Student: A phenylalanine on one of the target's helices lies amid the greasy side chains of this site. The protein is a bacterial MazF-like programmed cell death toxin, and the binder is a nanobody, numbered sequentially along its chain.

Target: MNNLGEGWAFIDTNVWFYAFTGNDPEKHQRAVEVIKRYGKSIQVSTQVINELCLNLKKKADFLEKGIREIIRQFFRKYKVIKPDEETMLLASELRERYRLSFWDSLIVAAALEGEAKILVTEDMHPGLVVEKLKIINPFLP

Starting nanobody: DVQLVESGGGLVQPGGSLRLSCAASESISRNYQMAWYRQGPGEQRELVAVILIFGIALYADSVKGRFTISRDNAKNMVYLLMSNLRPEDTAVYYCNRGEKGPWGQGTQVTVSS

Modelled complex:
Amino acid sequence: MNNLGEGWAFIDTNVWFYAFTGNDPEKHQRAVEVIKRYGKSIQVSTQVINELCLNLKKKADFLEKGIREIIRQFFRKYKVIKPDEETMLLASELRERYRLSFWDSLIVAAALEGEAKILVTEDMHPGLVVEKLKIINPFLP
Amino acid sequence: DVQLVESGGGLVQPGGSLRLSCAASESISRNYQMAWYRQGPGEQRELVAVILIFGIALYADSVKGRFTISRDNAKNMVYLLMSNLRPEDTAVYYCNRGEKGPWGQGTQVTVSS
Repeated sequence: MNNLGEGWAFIDTNVWFYAFTGNDPEKHQRAVEVIKRYGKSIQVSTQVINELCLNLKKKADFLEKGIREIIRQFFRKYKVIKPDEETMLLASELRERYRLSFWDSLIVAAALEGEAKILVTEDMHPGLVVEKLKIINPFLP
Repeated sequence: DVQLVESGGGLVQPGGSLRLSCAASESISRNYQMAWYRQGPGEQRELVAVILIFGIALYADSVKGRFTISRDNAKNMVYLLMSNLRPEDTAVYYCNRGEKGPWGQGTQVTVSS
């Protein structure tokens, strides 16, 4: 288990994007630190992987050969949550209870189903707790 | 202002080796994807190698086992070590962050006995 005894850390798309690009060197460094810190305890969902791939292609001119290898690396290194009907129904309940946006609710639902303790993201309200999931913005002091 | 400067090309015999260098502006090199391409006479530019974050390197089938891409982020440099060179490796070699440019002048590699 990781050094926090927290189980899984779900890492959202924007953190990965800063890690794979250098547009913001400070956020890049922090994103890489987060990824190294949680290591084998990292979770993502297929939605995170898809969003990352789209952003890397559109905003950073990534080649499809690189995109395919990134996909392989995620499935090899990390726990990948594959949303299904249960995920979608949970996301709907979360939107009703927590006023989450549509796509944010799906990320949160995937993290909860993966039993993540924290969701690491630049988005959403930092410090928000949804059920047992704490939302952390690694780019804030 | 995005600048790419390829160097290290030259004339070599089959079986020889060369190390190509790519000096890129900080904004290009910090994309963390860098690639080498080559363009032979009358041919289209083709991808040769890609390097990503965390040391991930990918190669065209024609060069696997012979070429090695690497980089030194502190120096904003990307390298292509070419070994066991063949006449069909003759081309102008370019580095780039992706496929959309900007493109440098390239560096000529000629493999001839």

Tutor: Every structure and binding verdict here is computed, not measured. Each round mutates the best design so far.

Student: In CDR1, Asn31 grazes the target around Phe20, while Tyr32 rests on target Thr21 and Gly22 and hydrogen-bonds to His28. Does the nanobody bind better with N31R and Y32R?

Tutor: No, it is predicted to bind far worse, with no reliable pose. Two long cations may crowd this spot.

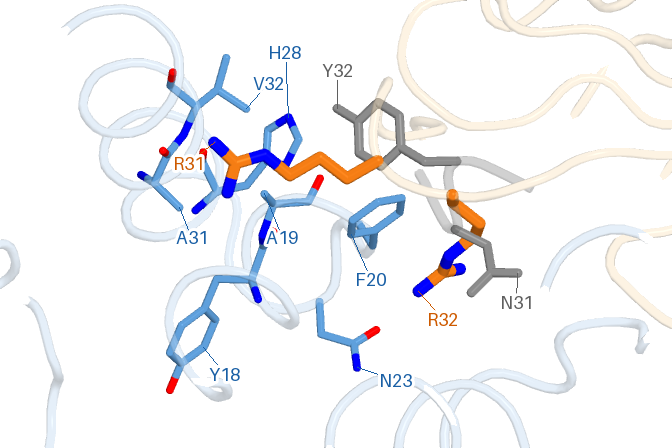
N31R and Y32R overlaid on the earlier pose near target Phe20 and His28, with old side chains gray, new ones orange and target residues blue. Dashes in these pictures mark polar contacts in a single prediction; only those that persist from model to model count as bonds in the text.

Student: Arg30 touches target Gly22 and Pro25, bonding to Gly22 backbone to backbone, and CDR2's Ile56 touches target Gln73. Briefly: R30Y with I56S, and binding?

Tutor: The pair impairs predicted binding and leaves the pose uncertain. Serine may offer too little packing surface, though tyrosine could also be responsible.

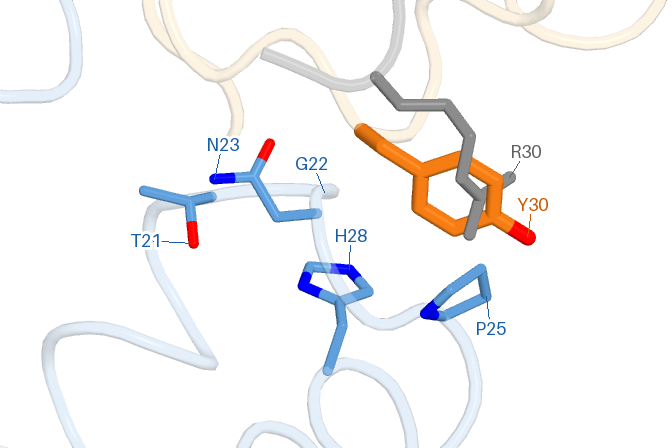
R30Y near target Gly22 and Pro25.

Student: Gln33 hydrogen-bonds to the target backbone at Asp61 and Leu63 and touches Phe62; CDR2's Val50 brushes Leu63. Should I prioritize Q33V with V50T?

Tutor: No, predicted binding falls sharply, and no clear pose emerges. Valine's side chain cannot hydrogen-bond, a plausible cost, though threonine's share is unknown.

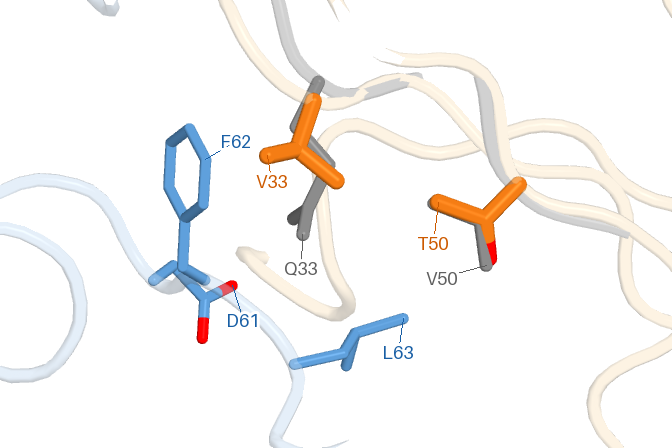
Q33V and V50T overlaid on the earlier pose by target Asp61, Phe62 and Leu63.

Student: CDR2's Phe54 leans on target Ile35. Is F54L an upgrade or a downgrade?

Tutor: A large predicted downgrade, without a dependable pose. In this version of the loop, leucine may not reach as far as the ring.

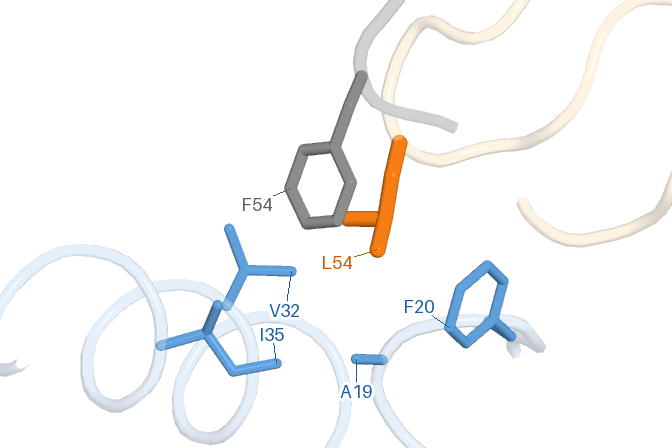
F54L near target Phe20 and Ile35.

Student: Tyr32 meets target Thr21, Gly22 and His28, and Ile53 lies against target Phe20. Do Y32L and I53Y weaken the interaction?

Tutor: Yes, greatly, in the model, and the placement becomes doubtful. Perhaps tyrosine is too bulky beside Phe20, but the two mutations can't be separated.

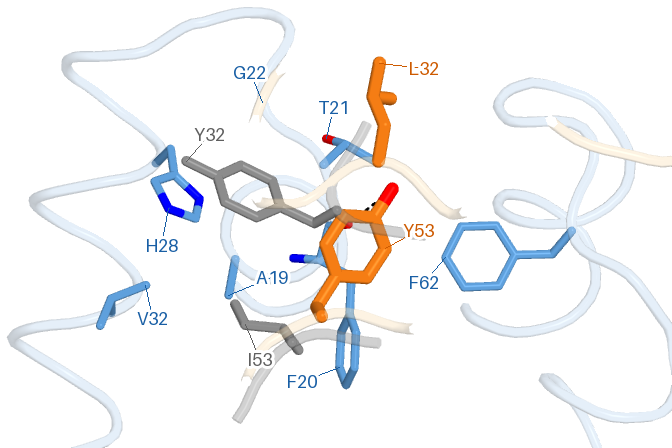
Y32L and I53Y near target Phe20 and His28.

Student: Arg30 sits by target Gly22, and Leu52 nestles among target Phe62, Gly66 and Ile70. Is binding better with R30Y and L52N?

Tutor: No, the prediction is far worse, with no settled pose. A polar amide probably suits that greasy patch poorly, although R30Y has now been part of two setbacks.

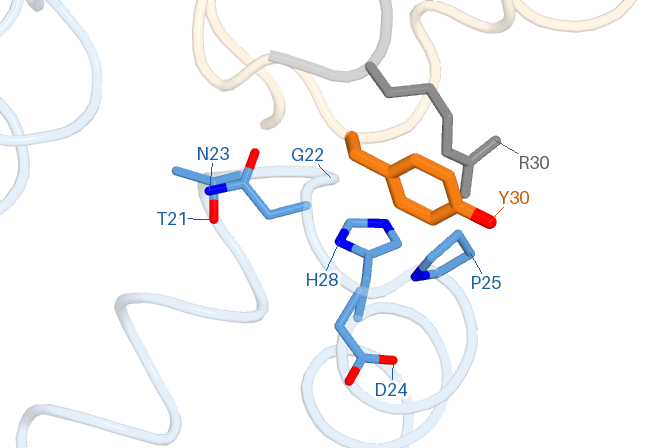
R30Y overlaid on the earlier pose near target Gly22 and Pro25.

Student: Leu58 lies across target Lys65 and Glu69, and CDR3's Arg97 skims target Asp61. What do L58E and R97T do to binding?

Tutor: They severely impair it in the prediction, and the pose is unresolved. Glutamate might repel Glu69, and losing arginine may remove an attraction to Asp61.

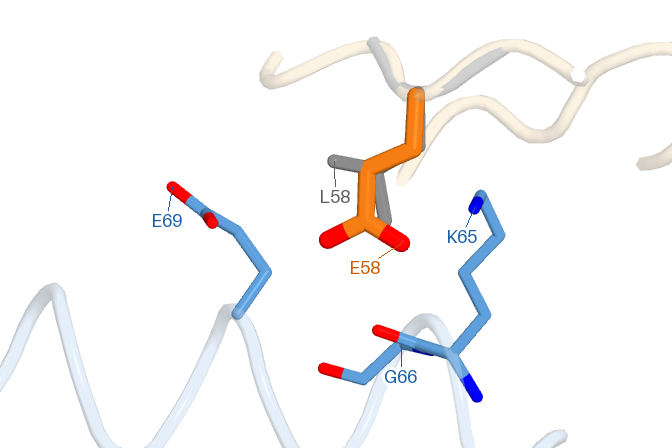
L58E overlaid on the earlier pose beside target Lys65 and Glu69.

Student: Ile53 covers target Phe20, and Phe54 touches target Ile35. Should I prioritize I53G with F54Y?

Tutor: No, expected binding drops steeply, with no trustworthy pose. Glycine may loosen the loop, or the hydroxyl may sit badly among nonpolar residues.

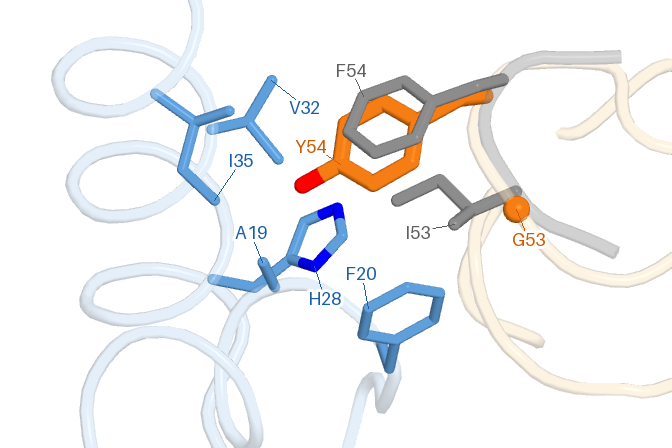
I53G and F54Y near target Phe20, Val32 and Ile35.

Student: Again take Ile53, on target Phe20, and Leu58, on target Lys65 and Glu69. Upgrade or downgrade for I53P with L58G?

Tutor: A predicted upgrade, and both carry forward. Pro53 keeps the Phe20 contact, while Gly58 only grazes its neighbors. Gln33 gains packing on target Leu63, Val50 on Lys65 and Phe54 on Ala19, though Lys100 loses a backbone hydrogen bond to Asp61. Proline may brace the loop, or glycine may let it settle closer.

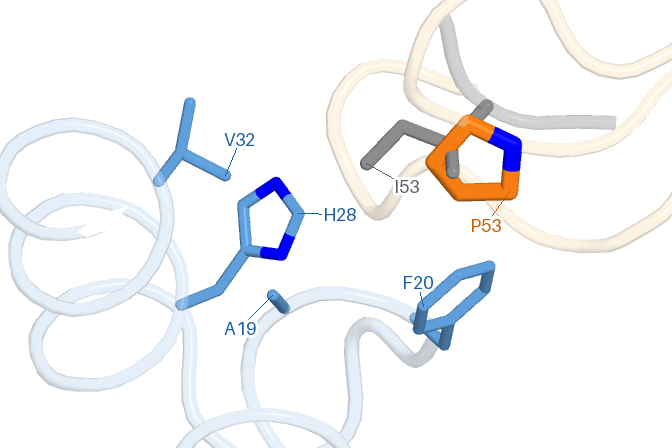
I53P beside target Ala19 and Phe20.

Student: Asn31 now hydrogen-bonds to target His28. Phe54 touches target Ala19, Phe20, Val32 and Ile35, and its backbone bonds to Lys77. Do N31R and F54I weaken the interaction?

Tutor: Yes, heavily by prediction, leaving no convincing pose. Arginine may disrupt the His28 contact, or isoleucine's early branch may fit the pocket badly.

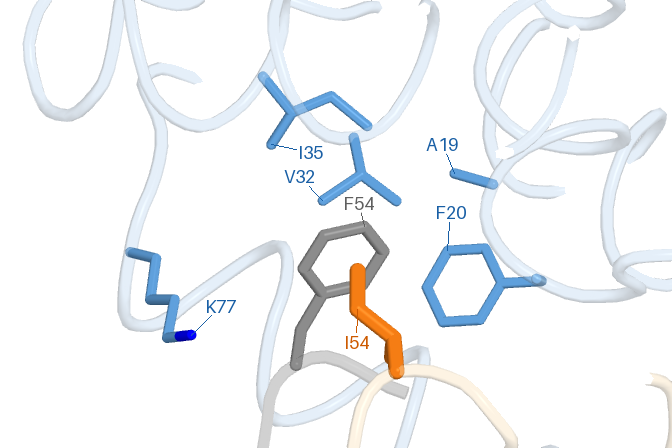
F54I among target Ala19, Phe20, Val32 and Ile35.

Student: Phe54 occupies that pocket, and Tyr59's backbone bonds to target Lys65. Does the nanobody bind better with F54Y and Y59E?

Tutor: No, far worse in the model. Glu59 keeps the backbone bond. Tyr54 gains a hydrogen bond to the target's Ala19 backbone but loses Ile35 and Lys77. The hydroxyl may displace the ring, though glutamate could also contribute.

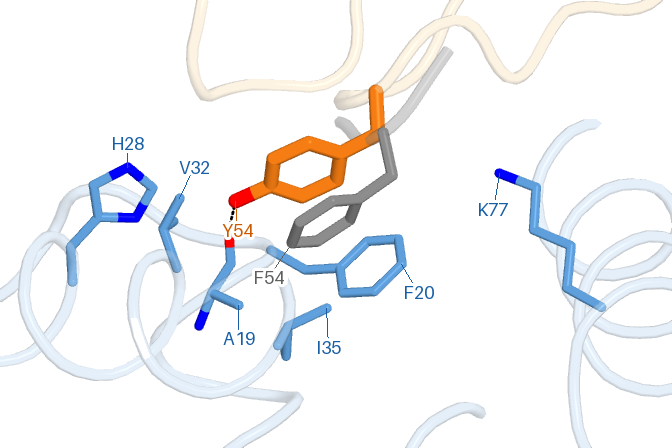
F54Y near target Ala19, Phe20 and Val32.

Student: With Phe54 still on target Ala19, Phe20, Val32 and Ile35, what does F54L alone do to binding now?

Tutor: It improves predicted binding and is kept. Leu54 retains Phe20 and Val32 and reaches target Trp16, giving up Ala19, Ile35 and the Lys77 bond. This mutation fares badly in the starting design, so I53P, L58G or both probably position the loop to suit leucine.

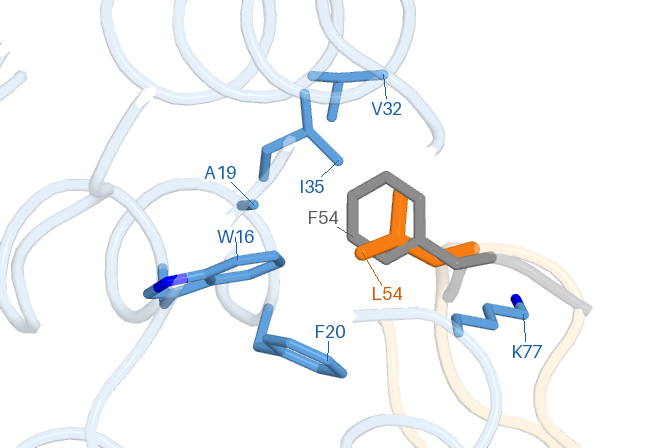
F54L near target Trp16, Phe20 and Val32.

Student: Tyr32 rests on target Thr21, Gly22 and His28, and Gln33 bonds to the target backbone at Asp61 and Leu63. Should I prioritize Y32M with Q33N?

Tutor: No, modelled binding falls a long way, and the pose is unclear. Asparagine may be too short for glutamine's hydrogen bonds, though methionine isn't tested alone.

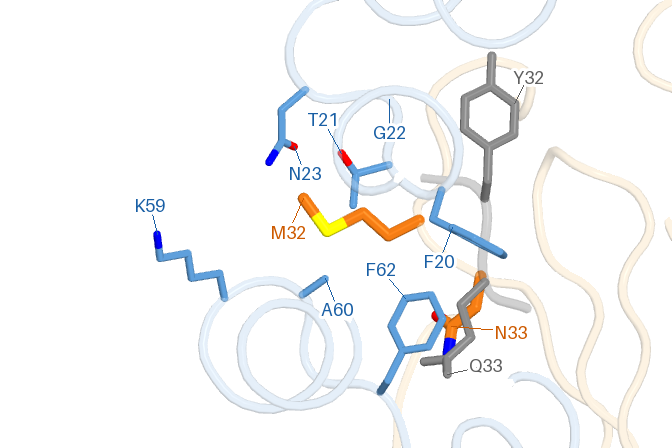
Y32M and Q33N near target Thr21, Gly22 and Phe62.

Student: Tyr32 has those same contacts, and CDR3's Glu99 touches target Leu63. Are Y32G and E99D an upgrade or a downgrade?

Tutor: An upgrade in the prediction, and both stay. Gly32 just brushes target Phe20, Asp99 still touches Leu63, and Asn31 picks up packing on His28. Removing the ring may let CDR1 resettle, but the contacts don't clearly explain the gain or assign the credit.

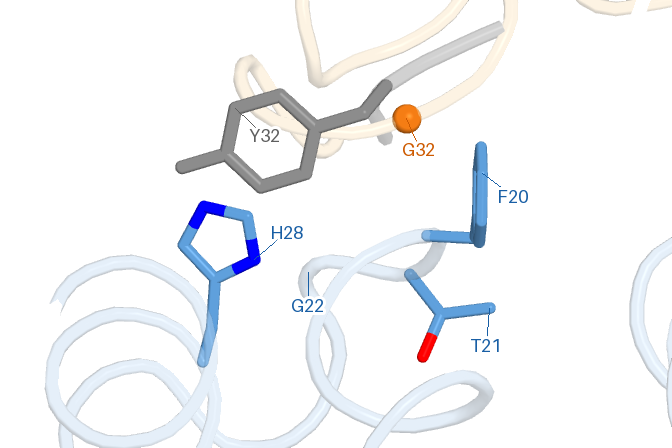
Y32G near target Phe20, Thr21 and His28.

Student: Leu52 sits among target Phe62, Gly66 and Ile70. Does L52F weaken the interaction?

Tutor: Yes, it is predicted to weaken greatly. Phe52 reaches target Phe20 but loses Ile70, and both Val50 and Tyr59 lose their hold on target Lys65. The larger ring probably wedges that stretch away.

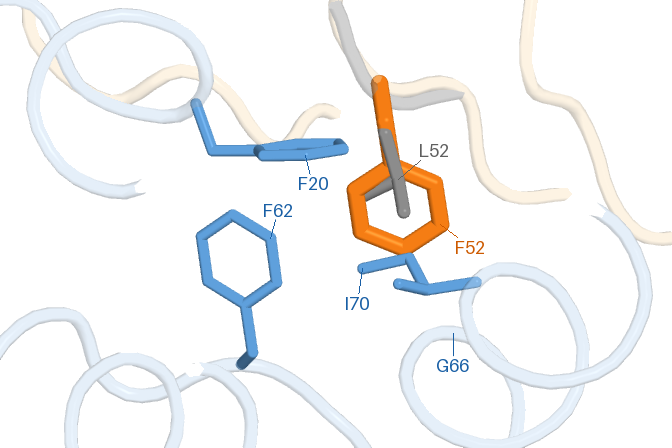
L52F among target Phe20, Phe62, Gly66 and Ile70.

Student: Which design comes out best overall?

Tutor: The one carrying Y32G, I53P, F54L, L58G and E99D. Its modelled interface is confident, and it is predicted to bind far better than the start.

Final nanobody: DVQLVESGGGLVQPGGSLRLSCAASESISRNGQMAWYRQGPGEQRELVAVILPLGIAGYADSVKGRFTISRDNAKNMVYLLMSNLRPEDTAVYYCNRGDKGPWGQGTQVTVSS

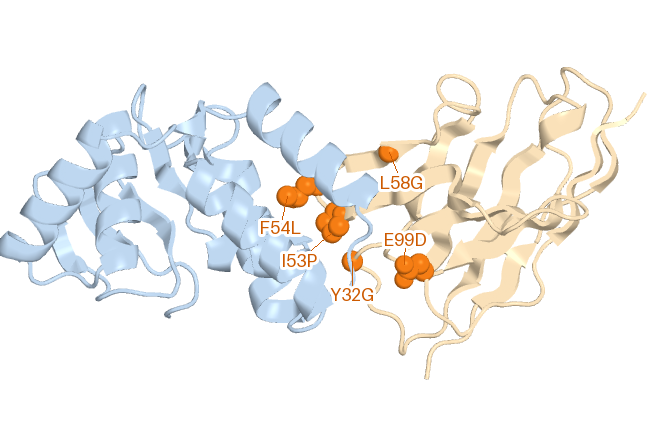
The final complex, with the target pale blue, the nanobody pale orange and side chains that differ from the start as orange spheres.

Student: So what does this target want from a binder?

Tutor: The predictions favor compact nonpolar side chains in CDR2: Leu52 against target Phe62 and Ile70, Pro53 and Ile56 on Phe20, and Leu54 toward Trp16 and Val32. Leucine at 54 is favored only with Pro53 and Gly58 present. The best design also keeps Gln33 bonded to the target backbone at Asp61 and Leu63, Asn31 on His28, and Leu47, Val50 and Tyr59 along Lys65. Glycine suffices at 32, alongside Asp99, and at 58.

The predictions argue against phenylalanine at 52. More tentatively, since these come only in pairs, they disfavor asparagine at 52, tyrosine at 30 or 54, arginine at 31 and shorter side chains at 33.